# A nanobody against a Uma2 family endonuclease

The surface this nanobody covers is a largely nonpolar stretch of β-strands, bordered by loops and a helix. It belongs to a Uma2 family endonuclease from an unclassified Okeania, and the sequence shown may be just one domain. All structures here are predicted, and every binding outcome is computed from them rather than measured.

Target: MNSQSIKLVIEVVSSNWSDDYALKLDAYEIMGIKEYWIVDYLGLGGRKFIGYPKQPTFTVNILENGEYKSTQFKDKQLIQSSIFPELKLTVEQIFLAE

Starting nanobody: DVQLVESGGGLVQPGGSLRLSCAASGRSLSRDIVGWFRQAPGKEREFVVAIFGRIPLNDAVSLEGRFTISRDNAKNTVYLQINSLRPEDTAVYYCASSASSIHIVERSGTDYDYWGQGTLVTVSS

Folding the sequences together gives this model.
């Protein structure tokens, strides 16, 4: 078994949301980070990035052939991750953080 | 001030179980990454498992599924359940948390801002 560490970056969105969805996404892609998660508890991202109407959004970026493939999850959708394929959590469950 | 306090360590027979606790004060852990690390005598500190919010971040192949992390947000506490204990699990166990909005999930522990003092687990040989 190789000793390669799992490389995941998780960003919790704040008022500076544009960095998370644009600059950091590009930077992490270039660095070869295998997965990059954008956790937007309050739906702060711009409409172009998280859609309309704005709502809490969990974005998983998975590196495939040097490019991120983004999938957004909302509401009762189960999040999907290649690094953690056994996850069985909906966005709603994650964001309600009981 | 943020404090992390581990408890639940002790002497246990092989095959036994322990539940370690990491209680936090001064900051809610509910949206932080919290990791467990351990350091055996004469060895480097090593990553065991982490949790982000309600999401366990563990390598299912390593540790053979014997380590389960969980969180009780009402008590601001993270737990590490250790089952089927073996002598090689003997170590000081540390919890750590990151206050950053950016979390790098890797095994070195360099992304963690706060560390507990540790709790000793001894498995008789």
């Amino acid at each position: 078994m190789n000793s390669q560490s799992i490389k995941l970056v998780i960003e919790v969105v704040s008022s500076n949301w544009s960095d998370d969805y644009a600059l950091k996404l590009d930077a992490y892609e270039i660095m070869g980070i295998k997965e990059y998660w954008i956790v937007d508890y309050l739906g702060l991202g711009g409409r172009k990035f998280i859609g309309y109407p704005k709502q809490p959004t969990f974005t998983v970026n998975i590196l495939e052939n040097g490019e991120y493939k983004s999938t957004q999850f909302k509401d009762k959708q189960l999040i999907q991750s290649s690094i953690f394929p056994e996850l069985k959590l909906t966005v709603e469950q994650i964001f309600l953080a009981e | 001030d943020v404090q992390l306090v581990e408890s639940g360590g002790g002497l246990v027979q092989p095959g036994g179980s322990l539940r370690l606790s990491c209680a936090a004060s001064g900051r809610s852990l509910s949206r932080d990454i919290v990791g467990w690390f351990r350091q055996a005598p004469g060895k480097e500190r090593e990553f065991v498992v982490a949790i982000f919010g309600r999401i366990p971040l563990n390598d299912a192949v390593s540790l053979e599924g014997r380590f389960t992390i969980s969180r009780d947000n009402a008590k601001n506490t993270v737990y590490l359940q250790i089952n089927s204990l073996r002598p090689e699990d003997t170590a000081v166990y540390y919890c750590a948390s990151s206050a950053s909005s950016i979390h790098i999930v890797e095994r070195s522990g360099t992304d963690y801002d706060y560390w507990g003092q540790g709790t000793l687990v001894t498995v008789s040989s």

Numbering runs sequentially along each chain, not by an antibody scheme. The binder's CDR2 loop rests on a hydrophobic patch, while CDR3 pairs with a target strand through backbone hydrogen bonds. Each round makes two substitutions in the parent, the best design so far, so neither can be judged alone.

## CDR2 and the hydrophobic patch

Round 1 is I55W+S101P. Binder I55, in CDR2, sits among target W37, F58, L87, L89 and I94, and S101, in CDR3, shares a backbone hydrogen bond with target V12. Predicted affinity for the target: sharply worsened. No reliable bound structure emerges, and the parent stays. Tryptophan may be too large for the patch, and proline, lacking a backbone NH, is generally poor at strand pairing.

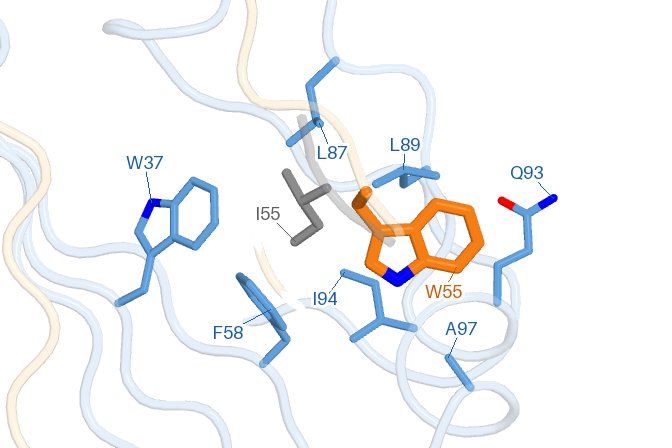
I55W is shown near target W37, F58, L87, L89 and I94, with the old side chain gray, the new one orange and target residues blue. Only one of the repeated predictions is pictured each time, with dashes for its possible hydrogen bonds; a bond that most other predictions lack is treated as absent in the text.

Round 2 is F52H+I104L. In CDR2, F52 lies against target I10, V12 and V39; in CDR3, I104 only grazes target L8 and V9. One would expect this variant to bind much more weakly than the parent, and it is dropped. Its placement is uncertain, but a polar histidine plausibly suits those aliphatic neighbors less than phenylalanine does.

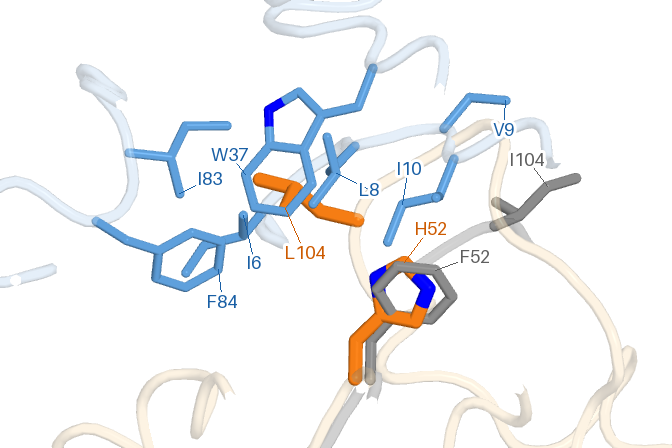
F52H+I104L is laid onto the parent's pose near target L8, V9, I10 and W37.

Round 3 is P56F+L57Y, both in CDR2. P56 brushes target L87, and L57 rests on target W37 and F84. Carrying this pair, the binder is predicted to attach far less firmly, so neither is kept. The model cannot place it with confidence. Two large rings may crowd the patch, and losing proline may loosen the loop.

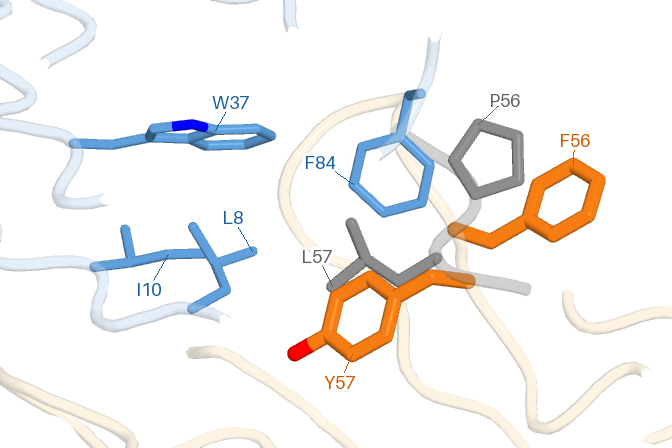
P56F+L57Y is shown with target L8, I10, W37 and F84.

Round 4 is R54K+I55M. CDR2's R54 skims target L89, Q93, A97 and E98, beside I55 in the patch. Modelled affinity: worsened, and the parent stands. K54 meets target A97, M55 keeps isoleucine's partners, and binder E106 reaches target I6, but S101 loses its bond to target V12. Flexible methionine may anchor the loop less well, though the local contacts do not explain that lost bond.

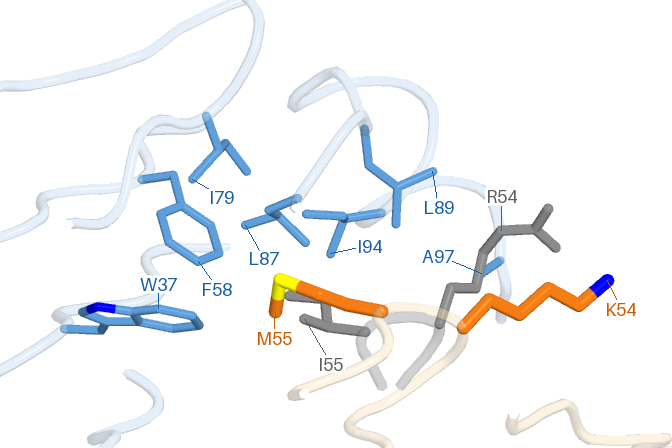
R54K+I55M is shown with target W37, F58, L87, L89, I94 and A97.

Round 5 is F52M+R107N. F52 covers target I10, V12 and V39, while CDR3's R107 has no lasting contact. The variant is expected to bind more weakly and is set aside. M52 trades target V12 for W37 and F58, and N107 stays free. The binder shifts, gaining some packing on target V9 and I10 but losing its backbone bonds to I10 and V12. The phenyl ring may help hold CDR3 in register.

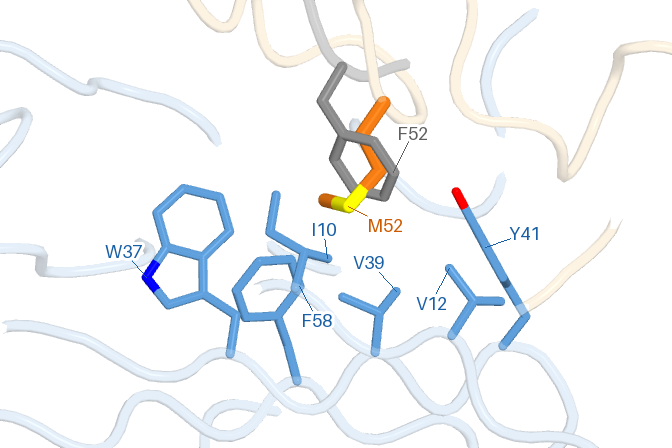
F52M is shown among target I10, V12, W37, V39 and F58.

## The CDR3 strand and its CDR2 neighbors

Round 6 is R54L+V105I. R54 lightly touches the target around Q93 and A97, and CDR3's V105 both packs against target L8 and bonds to its backbone. With these substitutions, the binder is predicted to attach about as firmly, and the parent is retained. L54 meets target A97, and I105 preserves both interactions with L8. Arginine's charge appears dispensable here.

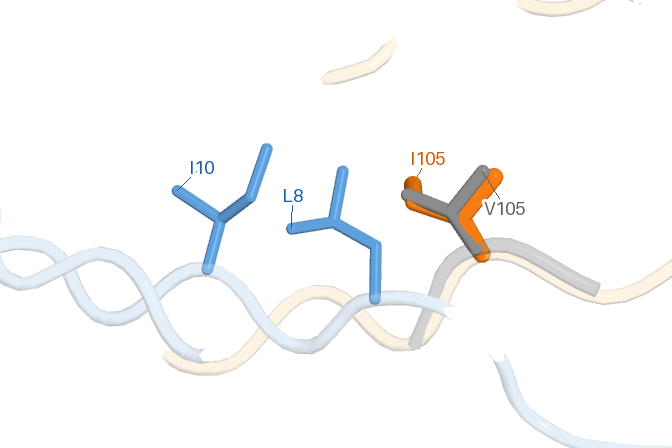
V105I is shown beside target L8 and I10.

Round 7 is L57D+S101T. L57 lies on target W37 and F84, and S101 pairs with the backbone of target V12. Computed affinity: greatly worsened, with no dependable pose, so the pair is discarded. Burying a carboxylate against aromatic rings is costly, which makes aspartate the likelier culprit.

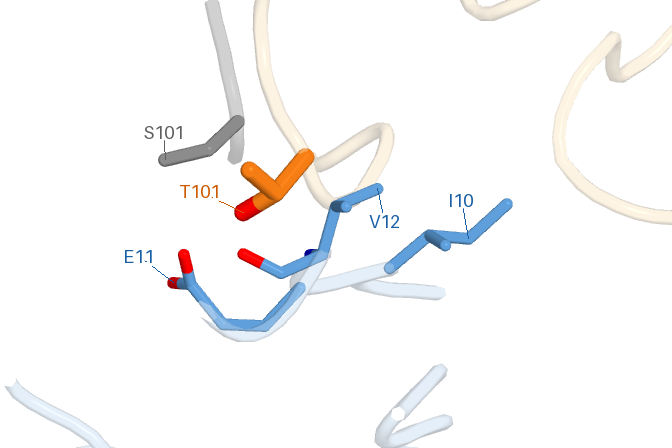
S101T is laid onto the parent's pose beside target I10, E11 and V12.

Round 8 is N58K+V105M. CDR2's N58 grazes target F84, and V105 holds target L8. One would expect weaker binding than the parent's, and the parent remains. K58 still only grazes F84, while M105 leaves L8 and brushes target S5, K7 and F84. Binder S101 loses its bond to target V12, and H103 its packing on target I10. Unbranched methionine may seat this end of the strand poorly.

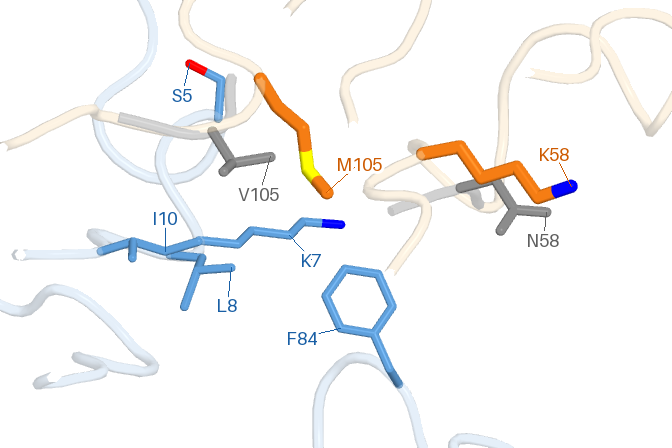
N58K+V105M is shown with target S5, K7, L8, I10 and F84.

Round 9 is L57H+D59G, both in CDR2. L57 contacts target W37 and F84, whereas D59 has no regular partner. This binder is predicted to attach much less firmly and is not kept. No trustworthy complex forms in the model. Histidine may be too polar for the aromatic pair, and glycine could make the loop floppier.

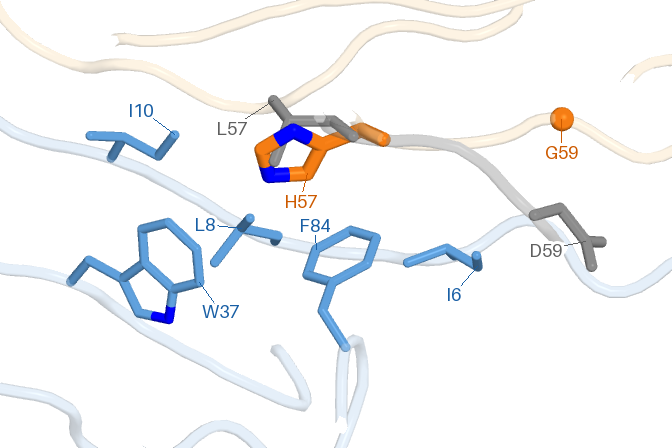
L57H+D59G is laid onto the parent's pose near target L8, W37 and F84.

Round 10 is S101N+Y112F, both in CDR3. S101 bonds to the backbone of target V12, and Y112 makes no consistent contact. Predicted affinity: improved, and this becomes the parent. N101 keeps the bond, and F112 remains off the target. Binder I33, F47 and L57 gain packing on target I10, I6 and L8, respectively, while binder R31, N73 and V105 lose theirs on target Y41, E98 and L8. The contacts suggest a resettled interface without revealing why it is favored.

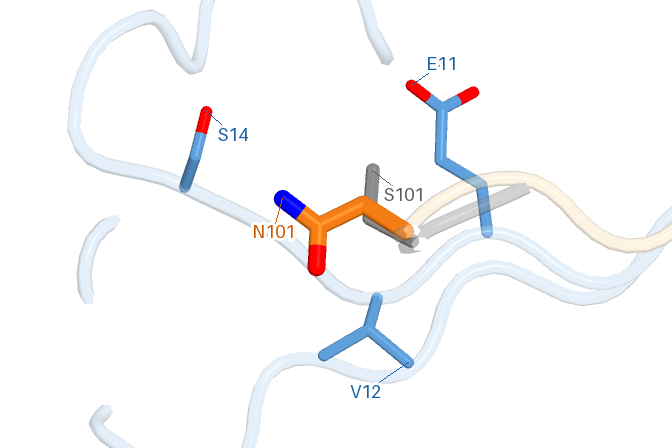
S101N is shown beside target E11, V12 and S14.

Round 11 is F52V+H103I. F52 spans target I10, V12 and V39, and CDR3's H103 rests on target I10 while pairing with its backbone. The variant is expected to bind far more weakly and is dropped. Its position on the target is unresolved. Both new residues are hydrophobic, so shape may be the issue: two flat rings give way to branched side chains.

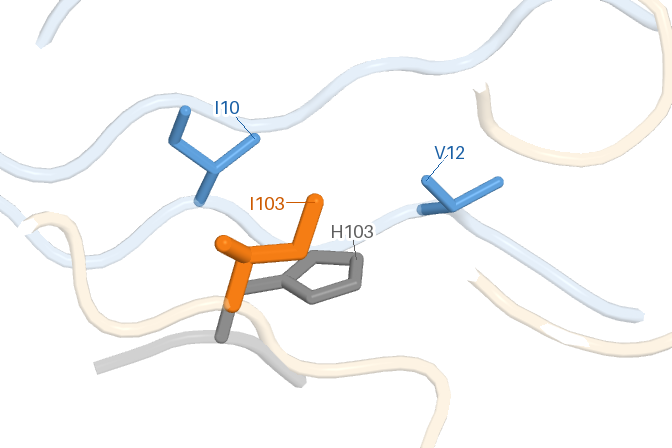
H103I is shown beside target I10 and V12.

Round 12 is N101S+E106D. N101 pairs with target V12, and CDR3's E106 lightly touches target I6 and K7. With serine restored and the acid shortened, the binder is predicted to attach less firmly, so the parent holds. S101 keeps the backbone bond, and D106 skims target S5 and I6. Binder F47 loses target I6, and I55 loses target L89. This fits a preference for asparagine at 101, though E106D could be responsible.

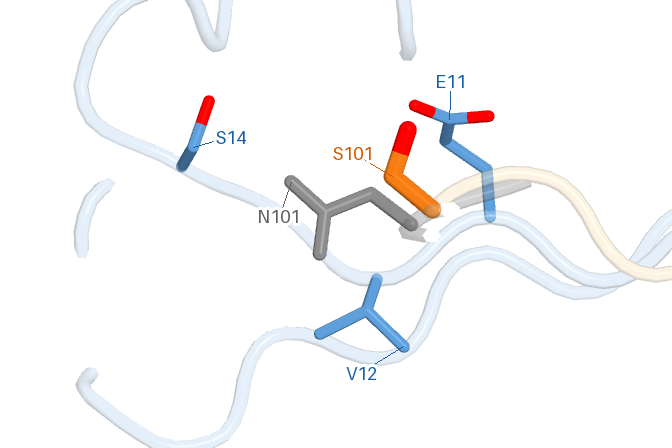
N101S is shown beside target E11, V12 and S14.

## The surface around target L8 and W37

Round 13 is L57Q+V105T. In this parent, L57 touches target L8, W37 and F84, and V105 bonds to the backbone of L8. Modelled affinity: severely worsened, and the pair is rejected. No convincing pose is found. Both substitutions bring polar groups to a greasy surface, probably giving up water without finding new hydrogen-bond partners.

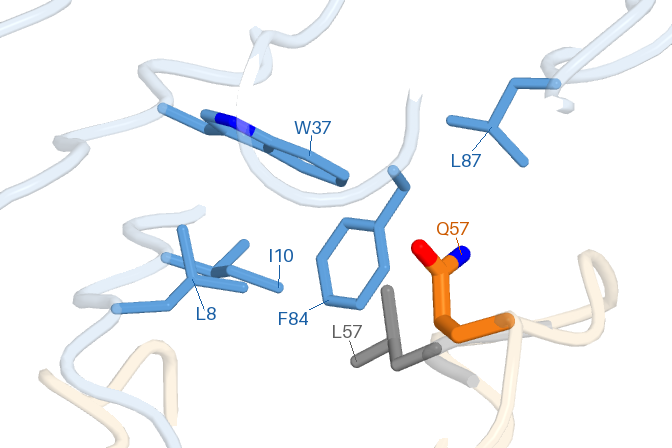
L57Q is laid onto the parent's pose near target L8, W37 and F84.

Round 14 is L57K+R107L. L57 has those same partners, and R107 now brushes target Q4 and I6. One would expect much weaker binding, and the parent is unchanged. The model offers no secure placement. Lysine likely puts a charge where the target offers only nonpolar side chains.

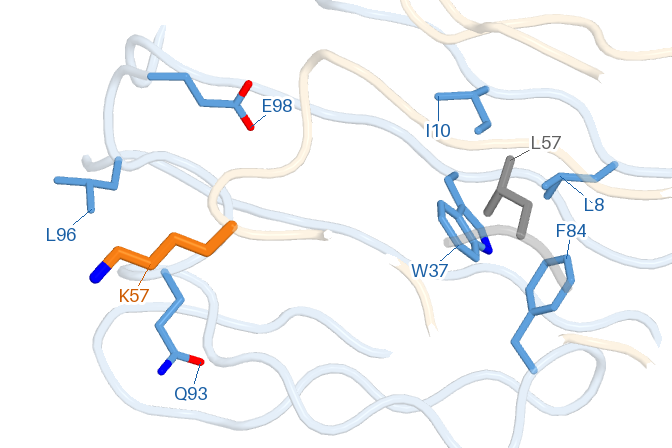
L57K is laid onto the parent's pose near target L8, I10, W37 and F84.

## Around target E11 and the helix rim

Round 15 is N101K+E106N. N101 bonds to target V12, and E106 skims target I6 and K7. Carrying these, the binder is predicted to attach less firmly, and they are left behind. K101 keeps the backbone bond and forms a salt bridge with target E11, but also approaches target K24. N106 grazes only I6, and binder I33 loses target I10. Repulsion from K24 may offset the salt bridge.

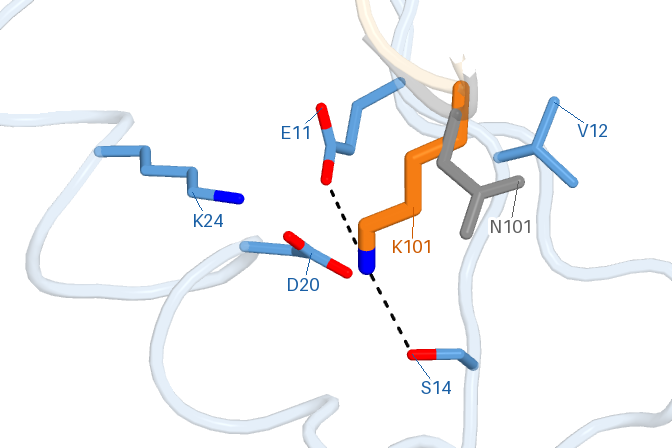
N101K is shown with target E11, V12, D20 and K24.

Round 16 is I102T+V105L, both in CDR3. I102 lies against target E11, and V105 has only its backbone bond to target L8. Computed affinity: improved, making this the new parent. T102 keeps the packing and adds a hydrogen bond to E11, while L105 packs against L8 as well as bonding to it. Binder N101 gains packing on target V12, though I33 and L57 lose theirs on target I10 and L8. A hydroxyl beside the glutamate and a longer branched chain beside the leucine are both plausible contributors.

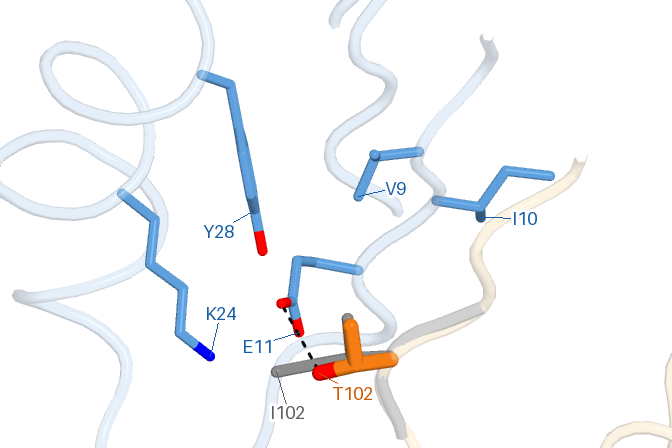
I102T is shown with target V9, I10, E11, K24 and Y28.

Round 17 is I33N+N101D. CDR1's I33 grazes target I10, and N101 both bonds to and rests on target V12. The variant is expected to bind far more weakly and is discarded. Neither new residue holds a contact, and the binder shifts. I104 and L105 find new packing, but F52 loses target V12 and V39, and R54 loses a hydrogen bond to the backbone of target Q93. Repulsion between aspartate and target E11 is one possible cause.

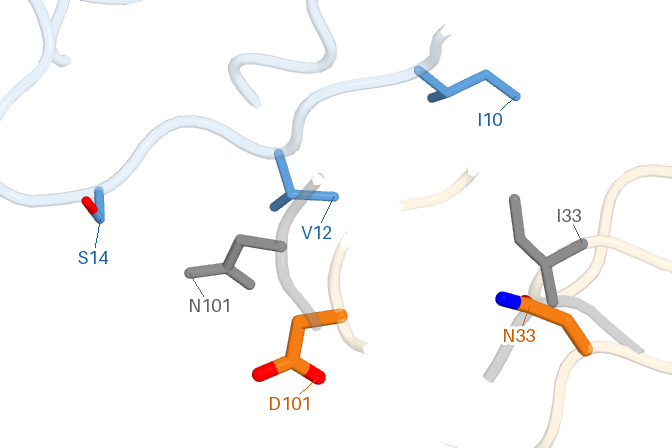
I33N+N101D is shown with target I10, V12 and S14.

Round 18 is R54I+S100G. R54 bonds to the backbone of target Q93 and lies against target I94 and L96; CDR3's S100 has no persistent contact. With this pair, the binder is predicted to attach more firmly, and both are carried forward. I54 gives up the hydrogen bond and nestles among target L89, Q93, I94 and A97. Binder P56 and I104 gain packing on target L87 and I6. Isoleucine probably extends the hydrophobic contact onto the helix, although G100, still off the target, could help the loop settle.

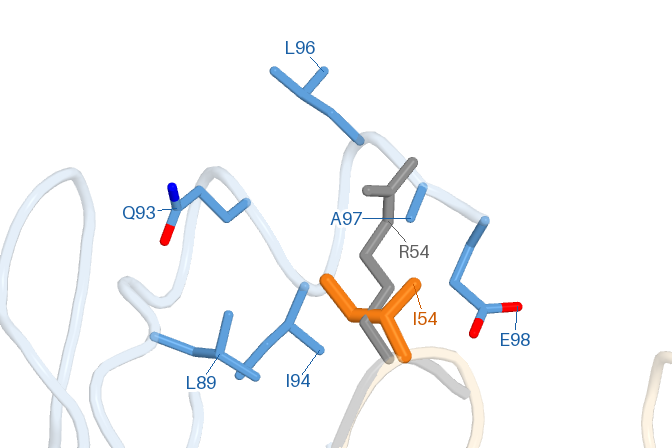
R54I is shown with target L89, Q93, I94, L96 and A97.

## What this target wants from a binder

The best design is that of round 18, carrying R54I+S100G+S101N+I102T+V105L+Y112F. It is predicted to bind far more tightly than the starting nanobody, with a confidently modelled interface.

Final nanobody: DVQLVESGGGLVQPGGSLRLSCAASGRSLSRDIVGWFRQAPGKEREFVVAIFGIIPLNDAVSLEGRFTISRDNAKNTVYLQINSLRPEDTAVYYCASSAGNTHILERSGTDFDYWGQGTLVTVSS

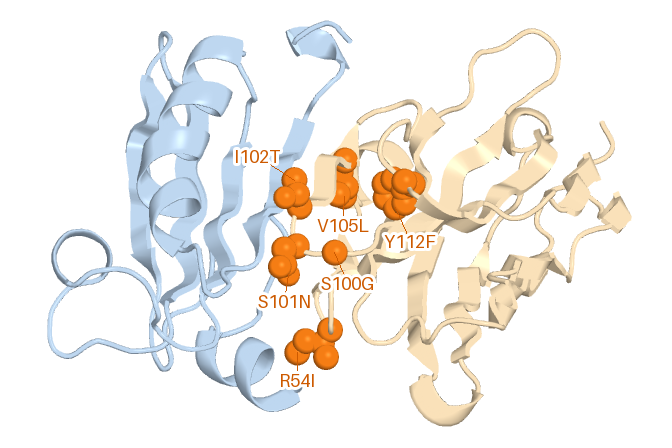
The whole final complex shows the target in pale blue, the binder in pale orange and the side chains that differ from the start as orange spheres.

In CDR2, the predictions favor well-fitted hydrophobic side chains: F52 over target I10, V12 and V39, I54 against the helix, I55 in the patch around target W37 and F58, P56 on target L87, and L57 on target W37 and F84.

In CDR3, they favor unbroken backbone pairing, with binder N101, H103, L105 and R107 bonding along the target from V12 back to S5. Position 101 does best with a neutral amide, 102 with a small hydroxyl-bearing side chain facing target E11, and 105 with a branched aliphatic one against target L8. Binder H103 supplies a ring over target I10, while I104 and E106 cover target I6.

The predictions argue against polar or charged residues at 57, replacing the ring at 52, tryptophan or methionine at 55, proline or a charge at 101, and methionine or threonine at 105. Because every substitution came with a partner, these are trends across pairs, firmest at 52 and 57, where every replacement accompanied weaker predicted binding.